The target is an HK97 gp10 family phage protein from Veillonellaceae.

Target sequence: MKIEEFMAKLDHMAKTFPTESEAALETGARRMRKALVENSPIGKNQNSKQRISKNWKVSYDYRGNESVAKIRNTSPHYHLVERGHKIVDSKGNAKGFRQGTFFTKHTINTEGPIIKTLMAKKFYRLVKDKL

Starting minibinder: SVAQETAALLKSSIKLKRSNPGLTAEELYKVFMSRFKQMFPEVADDEEGGGKKEEEEEEELEEEEEEEEEEEEEEQ

In silico complex, binder last:
Amino acid sequence: MKIEEFMAKLDHMAKTFPTESEAALETGARRMRKALVENSPIGKNQNSKQRISKNWKVSYDYRGNESVAKIRNTSPHYHLVERGHKIVDSKGNAKGFRQGTFFTKHTINTEGPIIKTLMAKKFYRLVKDKL
Amino acid sequence: SVAQETAALLKSSIKLKRSNPGLTAEELYKVFMSRFKQMFPEVADDEEGGGKKEEEEEEELEEEEEEEEEEEEEEQ
Repeated sequence: MKIEEFMAKLDHMAKTFPTESEAALETGARRMRKALVENSPIGKNQNSKQRISKNWKVSYDYRGNESVAKIRNTSPHYHLVERGHKIVDSKGNAKGFRQGTFFTKHTINTEGPIIKTLMAKKFYRLVKDKL
Repeated sequence: SVAQETAALLKSSIKLKRSNPGLTAEELYKVFMSRFKQMFPEVADDEEGGGKKEEEEEEELEEEEEEEEEEEEEEQ
């Protein structure tokens, strides 16, 4: 391959990479959300709208290579289950404590490296296929 | 992030050619790919076929998202 042709391909790839990185971010965020759904605890007294597993929302701030995916849970039960909580009476007196599960922290710790590897492999294949 | 590091590598490879006008396309490609593998050693195991699995996972995830949105609308 001629150097001028290679440099044109490299320049084109650098110009289109922000779009590719946004697509890869979406794939990674969806995988993380799926893992969070699968690892969400299910309370037997929760209705379907308030279930932790049904309240994972993803939003994106698209900034090319600096894009961010934000995954949050809108269930009113989420913080109580994840972090644990004091059981208090109506006067605020402590009645006990329920230890948190930290299922979100655990899921991120296990899935984060996997998703990072997934994205790196997607970009490696992109480069290898087009250069 | 992975995206930022990859973008920086692309730009640095362009600058490397400017600093070394005698570099051939093959030499620059080898330097680029070597640096990519240094940043992300995990890609060394990447063989053909991974793209199909990733595409199937992406489609499945999109389907689940649509299903949840439909349930929300029906309840409202």

Every structure and binding outcome here comes from prediction, and none has been measured.

## Mutant 1: Glu75Asn

Probably, Glu75Asn leaves the binder holding the target about as tightly as the starting design, our first baseline. In binder helix 4, Glu75 hydrogen-bonds to target Ser48, whereas the shorter, neutral asparagine only grazes target Lys49. Binder Glu57 and Leu61 also lose contacts around target Arg30 and Arg31, so these interactions seem dispensable. The mutation is not kept.

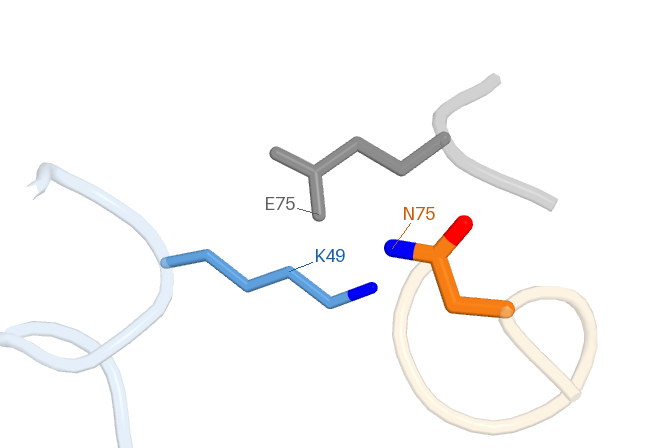
Glu75Asn near target Lys49, with the old binder overlaid on the new pose, the old side chain gray, the new one orange and the target blue. Dashes in these pictures mark polar contacts in a single prediction; only those that persist from model to model count as bonds in the text.

## Mutant 2: Ala3Tyr

Note that Ala3Tyr is expected to weaken the complex. Ala3, in binder helix 1, rests against target Asn65 and Phe123. With tyrosine there, the binder cannot be placed reliably, perhaps because a site that suits a methyl group has no room for a ring. Alanine stays.

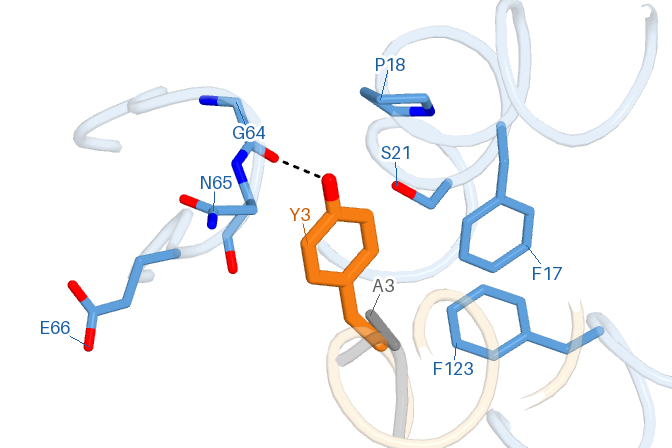
Ala3Tyr among target residues including Phe17, Asn65, Glu66 and Phe123.

## Mutant 3: Glu60Lys and Glu65Asp

Glu60Lys with Glu65Asp likely leaves complex formation unaffected. In helix 4, binder position 60 gives up its salt bridge to target Lys34 and finds no lasting partner, while position 65 moves its bridge from target Arg30 to Arg33. Bridges from binder Glu57 and Glu71 disappear too, suggesting that these charge pairs add little. The baseline stands.

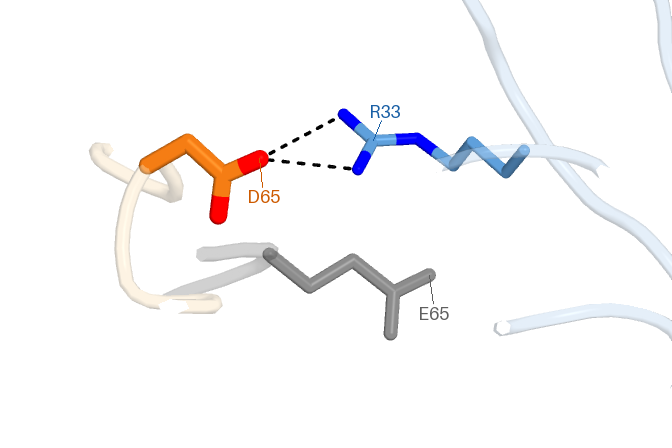
Glu65Asp beside target Arg33, with the old binder overlaid on the new pose.

## Mutant 4: Val31Thr

Val31Thr probably leaves binding just as tight. This helix 2 mutation trades a methyl for a hydroxyl with little change in shape, and neither residue keeps up any contact with the target. Valine is retained.

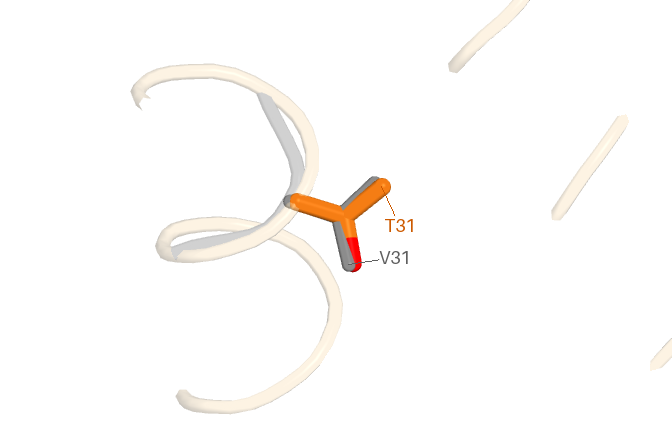
Val31Thr, with no target residue near enough to draw.

## Mutant 5: Thr6Trp and Glu68Tyr

Together, Thr6Trp and Glu68Tyr are expected to weaken the complex. In the baseline, binder Thr6 nestles against target Phe17 and Phe123, and binder Glu68 pairs with target Arg33. The mutant has no dependable bound arrangement. Tryptophan may crowd the helix 1 interface, but the two mutations cannot be judged separately, and both are dropped.

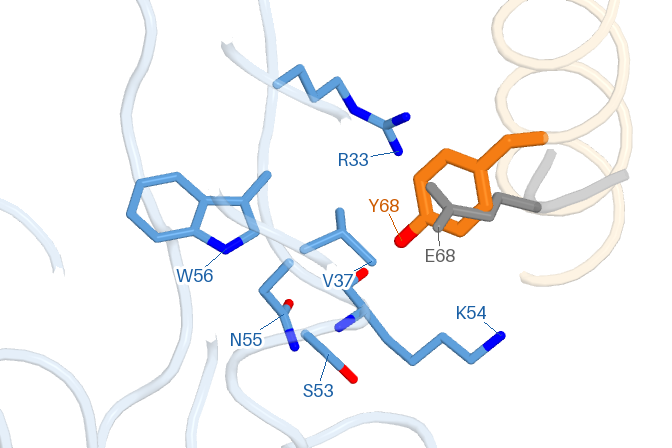
Glu68Tyr overlaid on the earlier design's pose, near target Arg33, Val37, Lys54 and Trp56.

## Mutant 6: Glu65Phe and Glu68Ile

Glu65Phe with Glu68Ile likely makes little difference to complex formation. The binder glutamates form salt bridges with target Arg30 and Arg33, respectively, and their replacements lie against those same arginines. An arginine offers a hydrocarbon stretch as well as a charge, so packing may compensate for the lost bridges. Neither mutation is adopted.

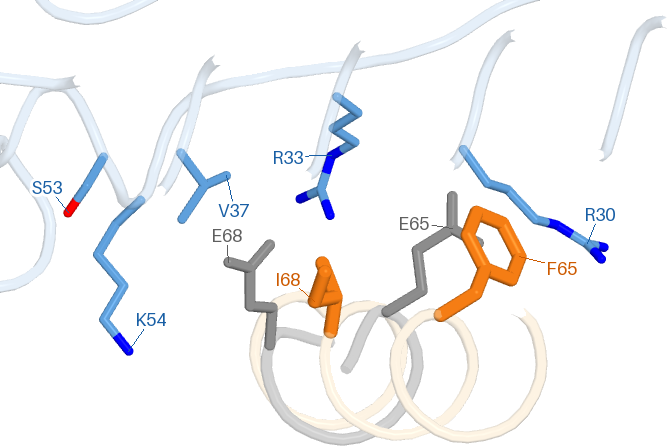
Glu65Phe and Glu68Ile with target Arg30, Arg33, Val37, Ser53 and Lys54.

## Mutant 7: Asp46Glu and Glu47Asp

Probably, Asp46Glu and Glu47Asp leave the binder gripping the target more tightly. In binder helix 3, Asp46 touches only target Lys121, and Glu47 has no stable partner. The longer Glu46 also reaches target Tyr124 and forms a salt bridge with Arg125. Asp47 lies against target Tyr124, hydrogen-bonds to it and pairs with Lys128, while binder Asp45 gains a bridge to target Lys121.

Net charge is unchanged, so the benefit plausibly comes from where the carboxylates sit. Both mutations enter the baseline.

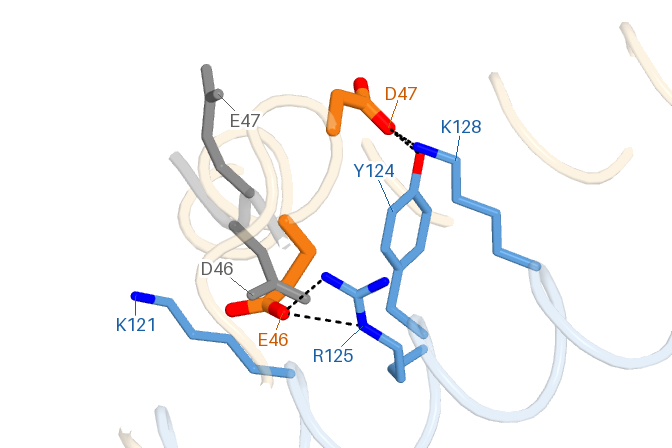
Asp46Glu and Glu47Asp with target Lys121, Tyr124, Arg125 and Lys128.

## Mutant 8: Glu66Ala

Note that Glu66Ala is expected to leave the complex essentially unchanged. In this baseline, the helix 4 glutamate has no persistent contact with the target, and alanine makes none either. Glu66 remains.

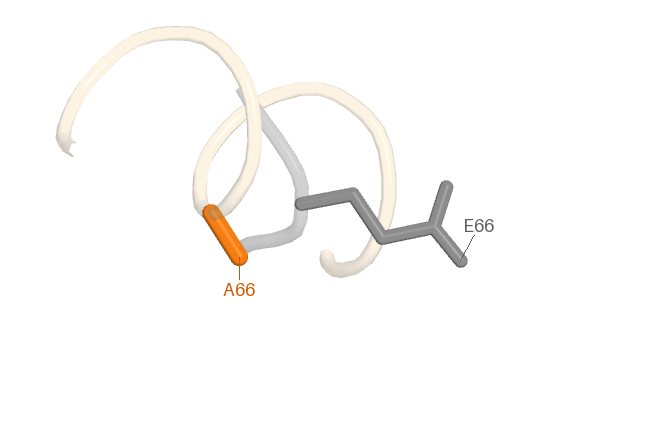
Glu66Ala, with the old binder overlaid on the new pose and no target residue within drawing range.

## Mutant 9: Tyr29Arg

Tyr29Arg likely favors complex formation. Tyr29, in binder helix 2, sits against target Phe6 and Leu131. Arginine preserves that packing and adds a hydrogen bond to the backbone of Leu131, so its long stem and polar tip may both be useful. Elsewhere, binder Phe36 meets target Val127, and binder Glu46 gains a backbone hydrogen bond to target Lys128. This mutant becomes the baseline.

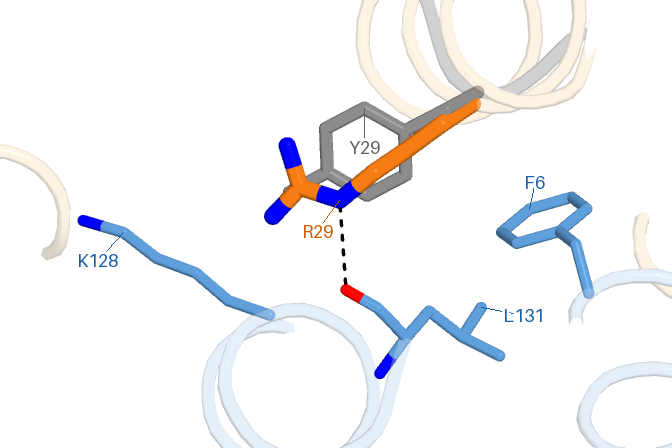
Tyr29Arg with target Phe6, Lys128 and Leu131.

## Mutant 10: Thr24Tyr

Thr24Tyr probably leaves the binder holding on far less tightly. Both the old and new residues at this binder loop position merely brush target Ile3, so the contacts do not explain the large loss. Threonine stays.

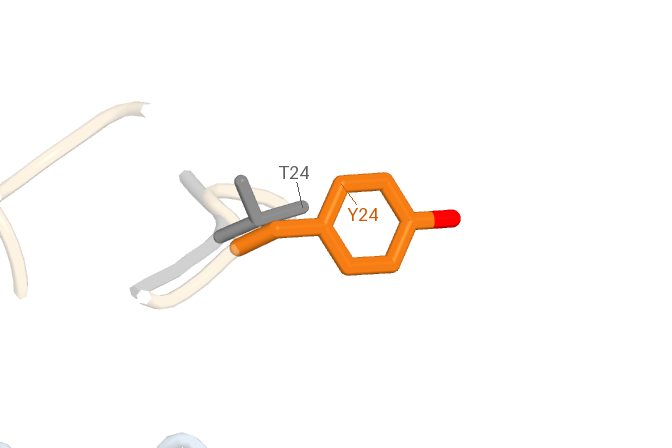
Thr24Tyr, with no target residue close enough to appear.

## Mutant 11: Leu10Asn and Glu64Gln

Leu10Asn with Glu64Gln is expected to weaken the complex greatly. Binder Leu10, in helix 1, fits against target Met13, Ala14 and Phe17, while binder Glu64, in helix 4, pairs with target Lys34. How the mutant would dock is uncertain. A polar amide in a hydrophobic patch is the more plausible cause, although the loss of the glutamate's charge could contribute. Both mutations are discarded.

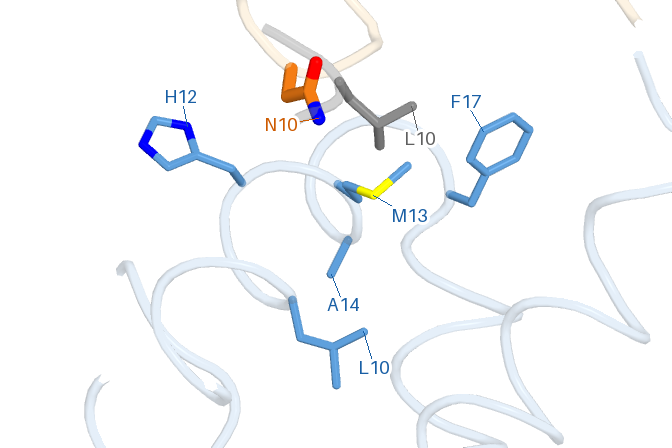
Binder Leu10Asn with target Leu10, His12, Met13, Ala14 and Phe17.

## Mutant 12: Ala25Arg

Ala25Arg likely disfavors complex formation strongly. Ala25, in binder helix 2, touches target Ile3 and Phe6. Arginine keeps both, reaches target Met1 and hydrogen-bonds to the backbone of target Leu131. These added contacts do not account for the loss; fitting so much bulk and charge here may cost more than they repay. The baseline is unchanged.

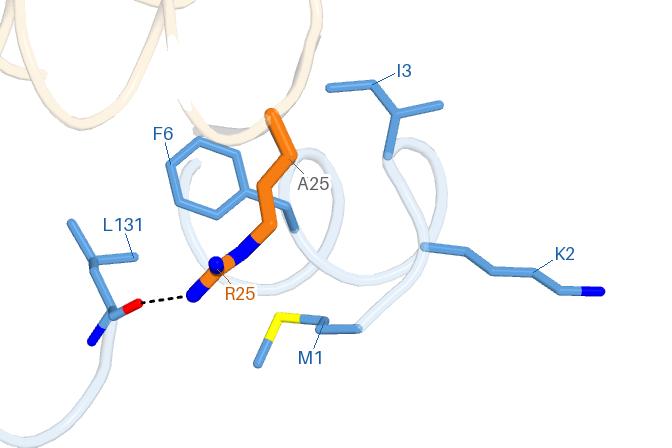
Ala25Arg with target Met1, Lys2, Ile3, Phe6 and Leu131.

## Mutant 13: Glu55Gln and Glu65Leu

Probably, Glu55Gln and Glu65Leu together tighten binding. In binder helix 4, Glu55 has no regular partner, but Gln55 leans on target Arg125. Position 65 loses its salt bridge to target Arg30, yet leucine still packs there and extends to Arg31 and Lys34. Binder Glu58 gains contact with target Leu118 and a bridge to Arg125, which binder Glu46 now also rests against.

Both mutations are carried forward, and neither can take sole credit. Phe65 brought no predicted gain in mutant 6, so hydrophobicity at this position may not be enough.

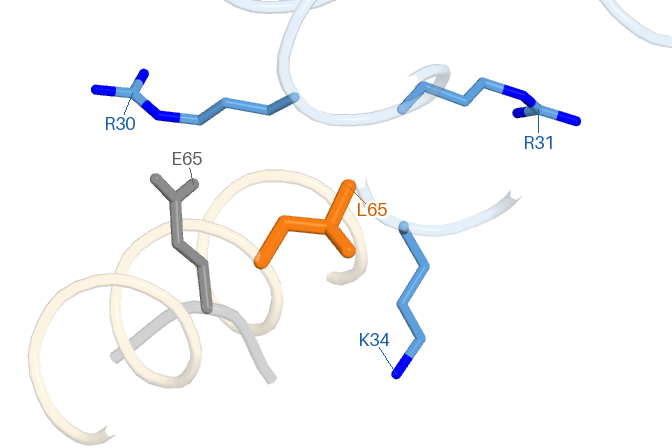
Glu65Leu with target Arg30, Arg31 and Lys34, the old binder overlaid on the new pose.

## Mutant 14: Ala25Ser and Glu72Tyr

Note that Ala25Ser with Glu72Tyr is expected to strengthen the complex. Binder Ser25 retains alanine's packing against target Ile3 and Phe6 and adds a hydrogen bond to the backbone of Met1. Unlike arginine, it stays small and neutral.

In helix 4, Glu72's salt bridge to target Arg33 gives way to a tyrosine lying against target Arg33, Val37, Lys54 and Trp56, with hydrogen bonds to the backbone of Ser53, Asn55 and Trp56. Binder Glu68 and Glu69 gain contacts, while Glu58 and Leu65 lose some. The ring may anchor this end of the helix, though its effect cannot be separated from serine's. Both join the baseline.

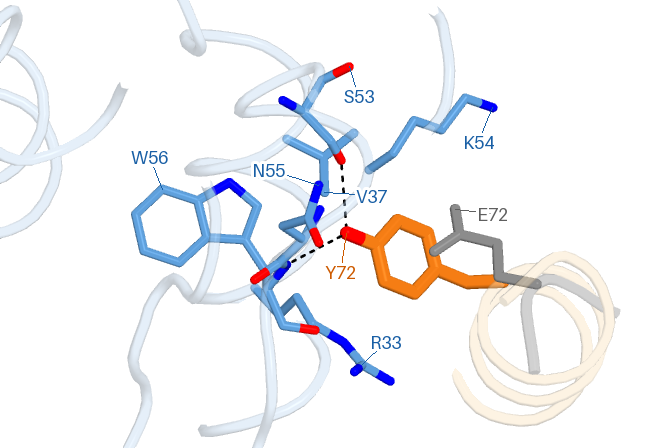
Glu72Tyr with target Arg33, Val37, Ser53, Lys54, Asn55 and Trp56.

## Mutant 15: Thr24Ser and Glu54Ser

Thr24Ser with Glu54Ser likely leaves complex formation much as it is. In the binder loop, Ser24 skims target Ile3 just as threonine does. In helix 4, Ser54 replaces an unengaged glutamate and only just reaches target Arg125. New contacts from binder Ala3 to target Asn65 and binder Glu58 to target Lys122 bring no evident benefit, and the baseline stands.

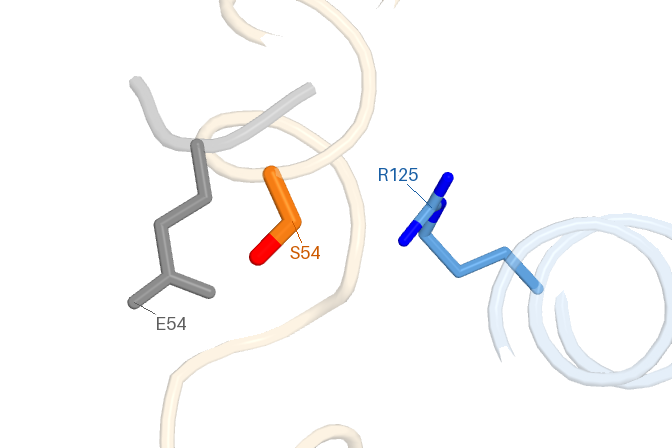
Glu54Ser near target Arg125.

## Mutant 16: Tyr72Phe and Glu75Arg

Probably, Tyr72Phe and Glu75Arg leave the binder attached less tightly. Binder Phe72 still meets target Arg33, Lys54 and Trp56, but it lacks the hydroxyl, and the backbone hydrogen bonds and Val37 contact vanish. Binder Glu75, now paired with target Lys54, becomes a positive charge beside that lysine. Lost hydrogen bonding, repulsion or both could be responsible. Neither mutation is kept.

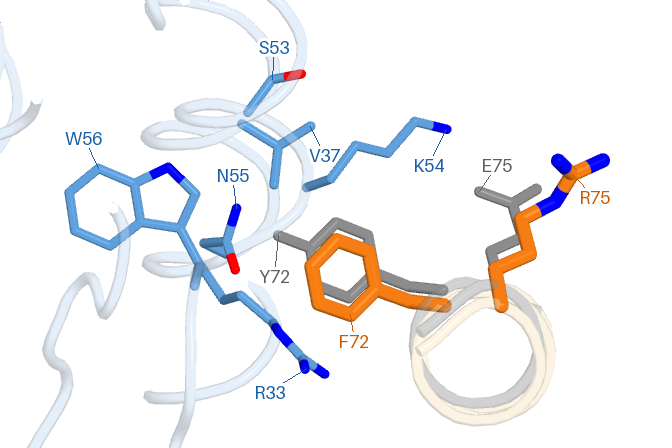
Tyr72Phe and Glu75Arg with target Arg33, Val37, Ser53, Lys54, Asn55 and Trp56.

## The design as a whole

The best design is mutant 14, which carries Ala25Ser, Tyr29Arg, Asp46Glu, Glu47Asp, Glu55Gln, Glu65Leu and Glu72Tyr. It is predicted to bind far better than the starting design, and its interface is modelled with confidence.

Final sequence: SVAQETAALLKSSIKLKRSNPGLTSEELRKVFMSRFKQMFPEVADEDEGGGKKEQEEEEELEEELEEEEEEYEEEQ

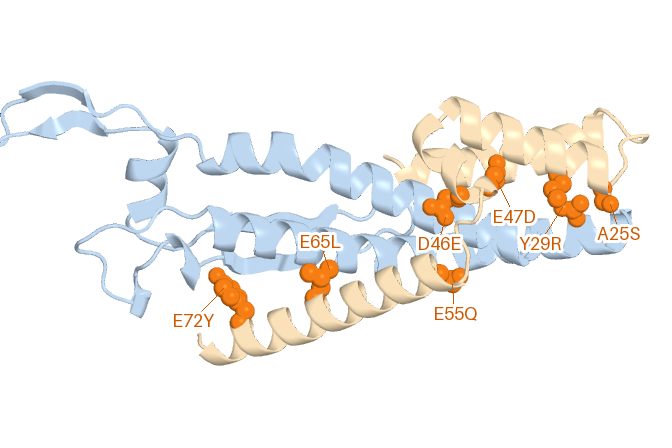
The whole final complex, with the target pale blue, the binder pale orange and side chains that differ from the start as orange spheres.

The predictions favor a largely hydrophobic face on binder helices 1 and 2. Binder Val2, Leu10, Ile14, Leu28, Phe32 and Phe36 cover target residues including Phe6, Met7, Phe17, Phe123 and Val127, though only Leu10 among them is mutated here. Around this face, the preference is for small residues at binder positions 3, 24 and 25, and for an arginine at 29 that both packs and hydrogen-bonds.

Against target Lys121, Tyr124, Arg125 and Lys128, the predictions favor well-placed acids, with binder Glu46 and Asp47 taken as a pair. Along helix 4, several salt bridges appear replaceable. The favored combinations there are Leu65 with Gln55, and Tyr72, which offers both a ring and a hydroxyl, together with Ser25 in helix 2.

The predictions argue against tyrosine at binder positions 3 and 24 and arginine at 25. On the less certain evidence of paired mutations, they also discourage tryptophan at 6, a polar residue at 10, removing the hydroxyl at 72 and placing a positive charge at 75 beside target Lys54.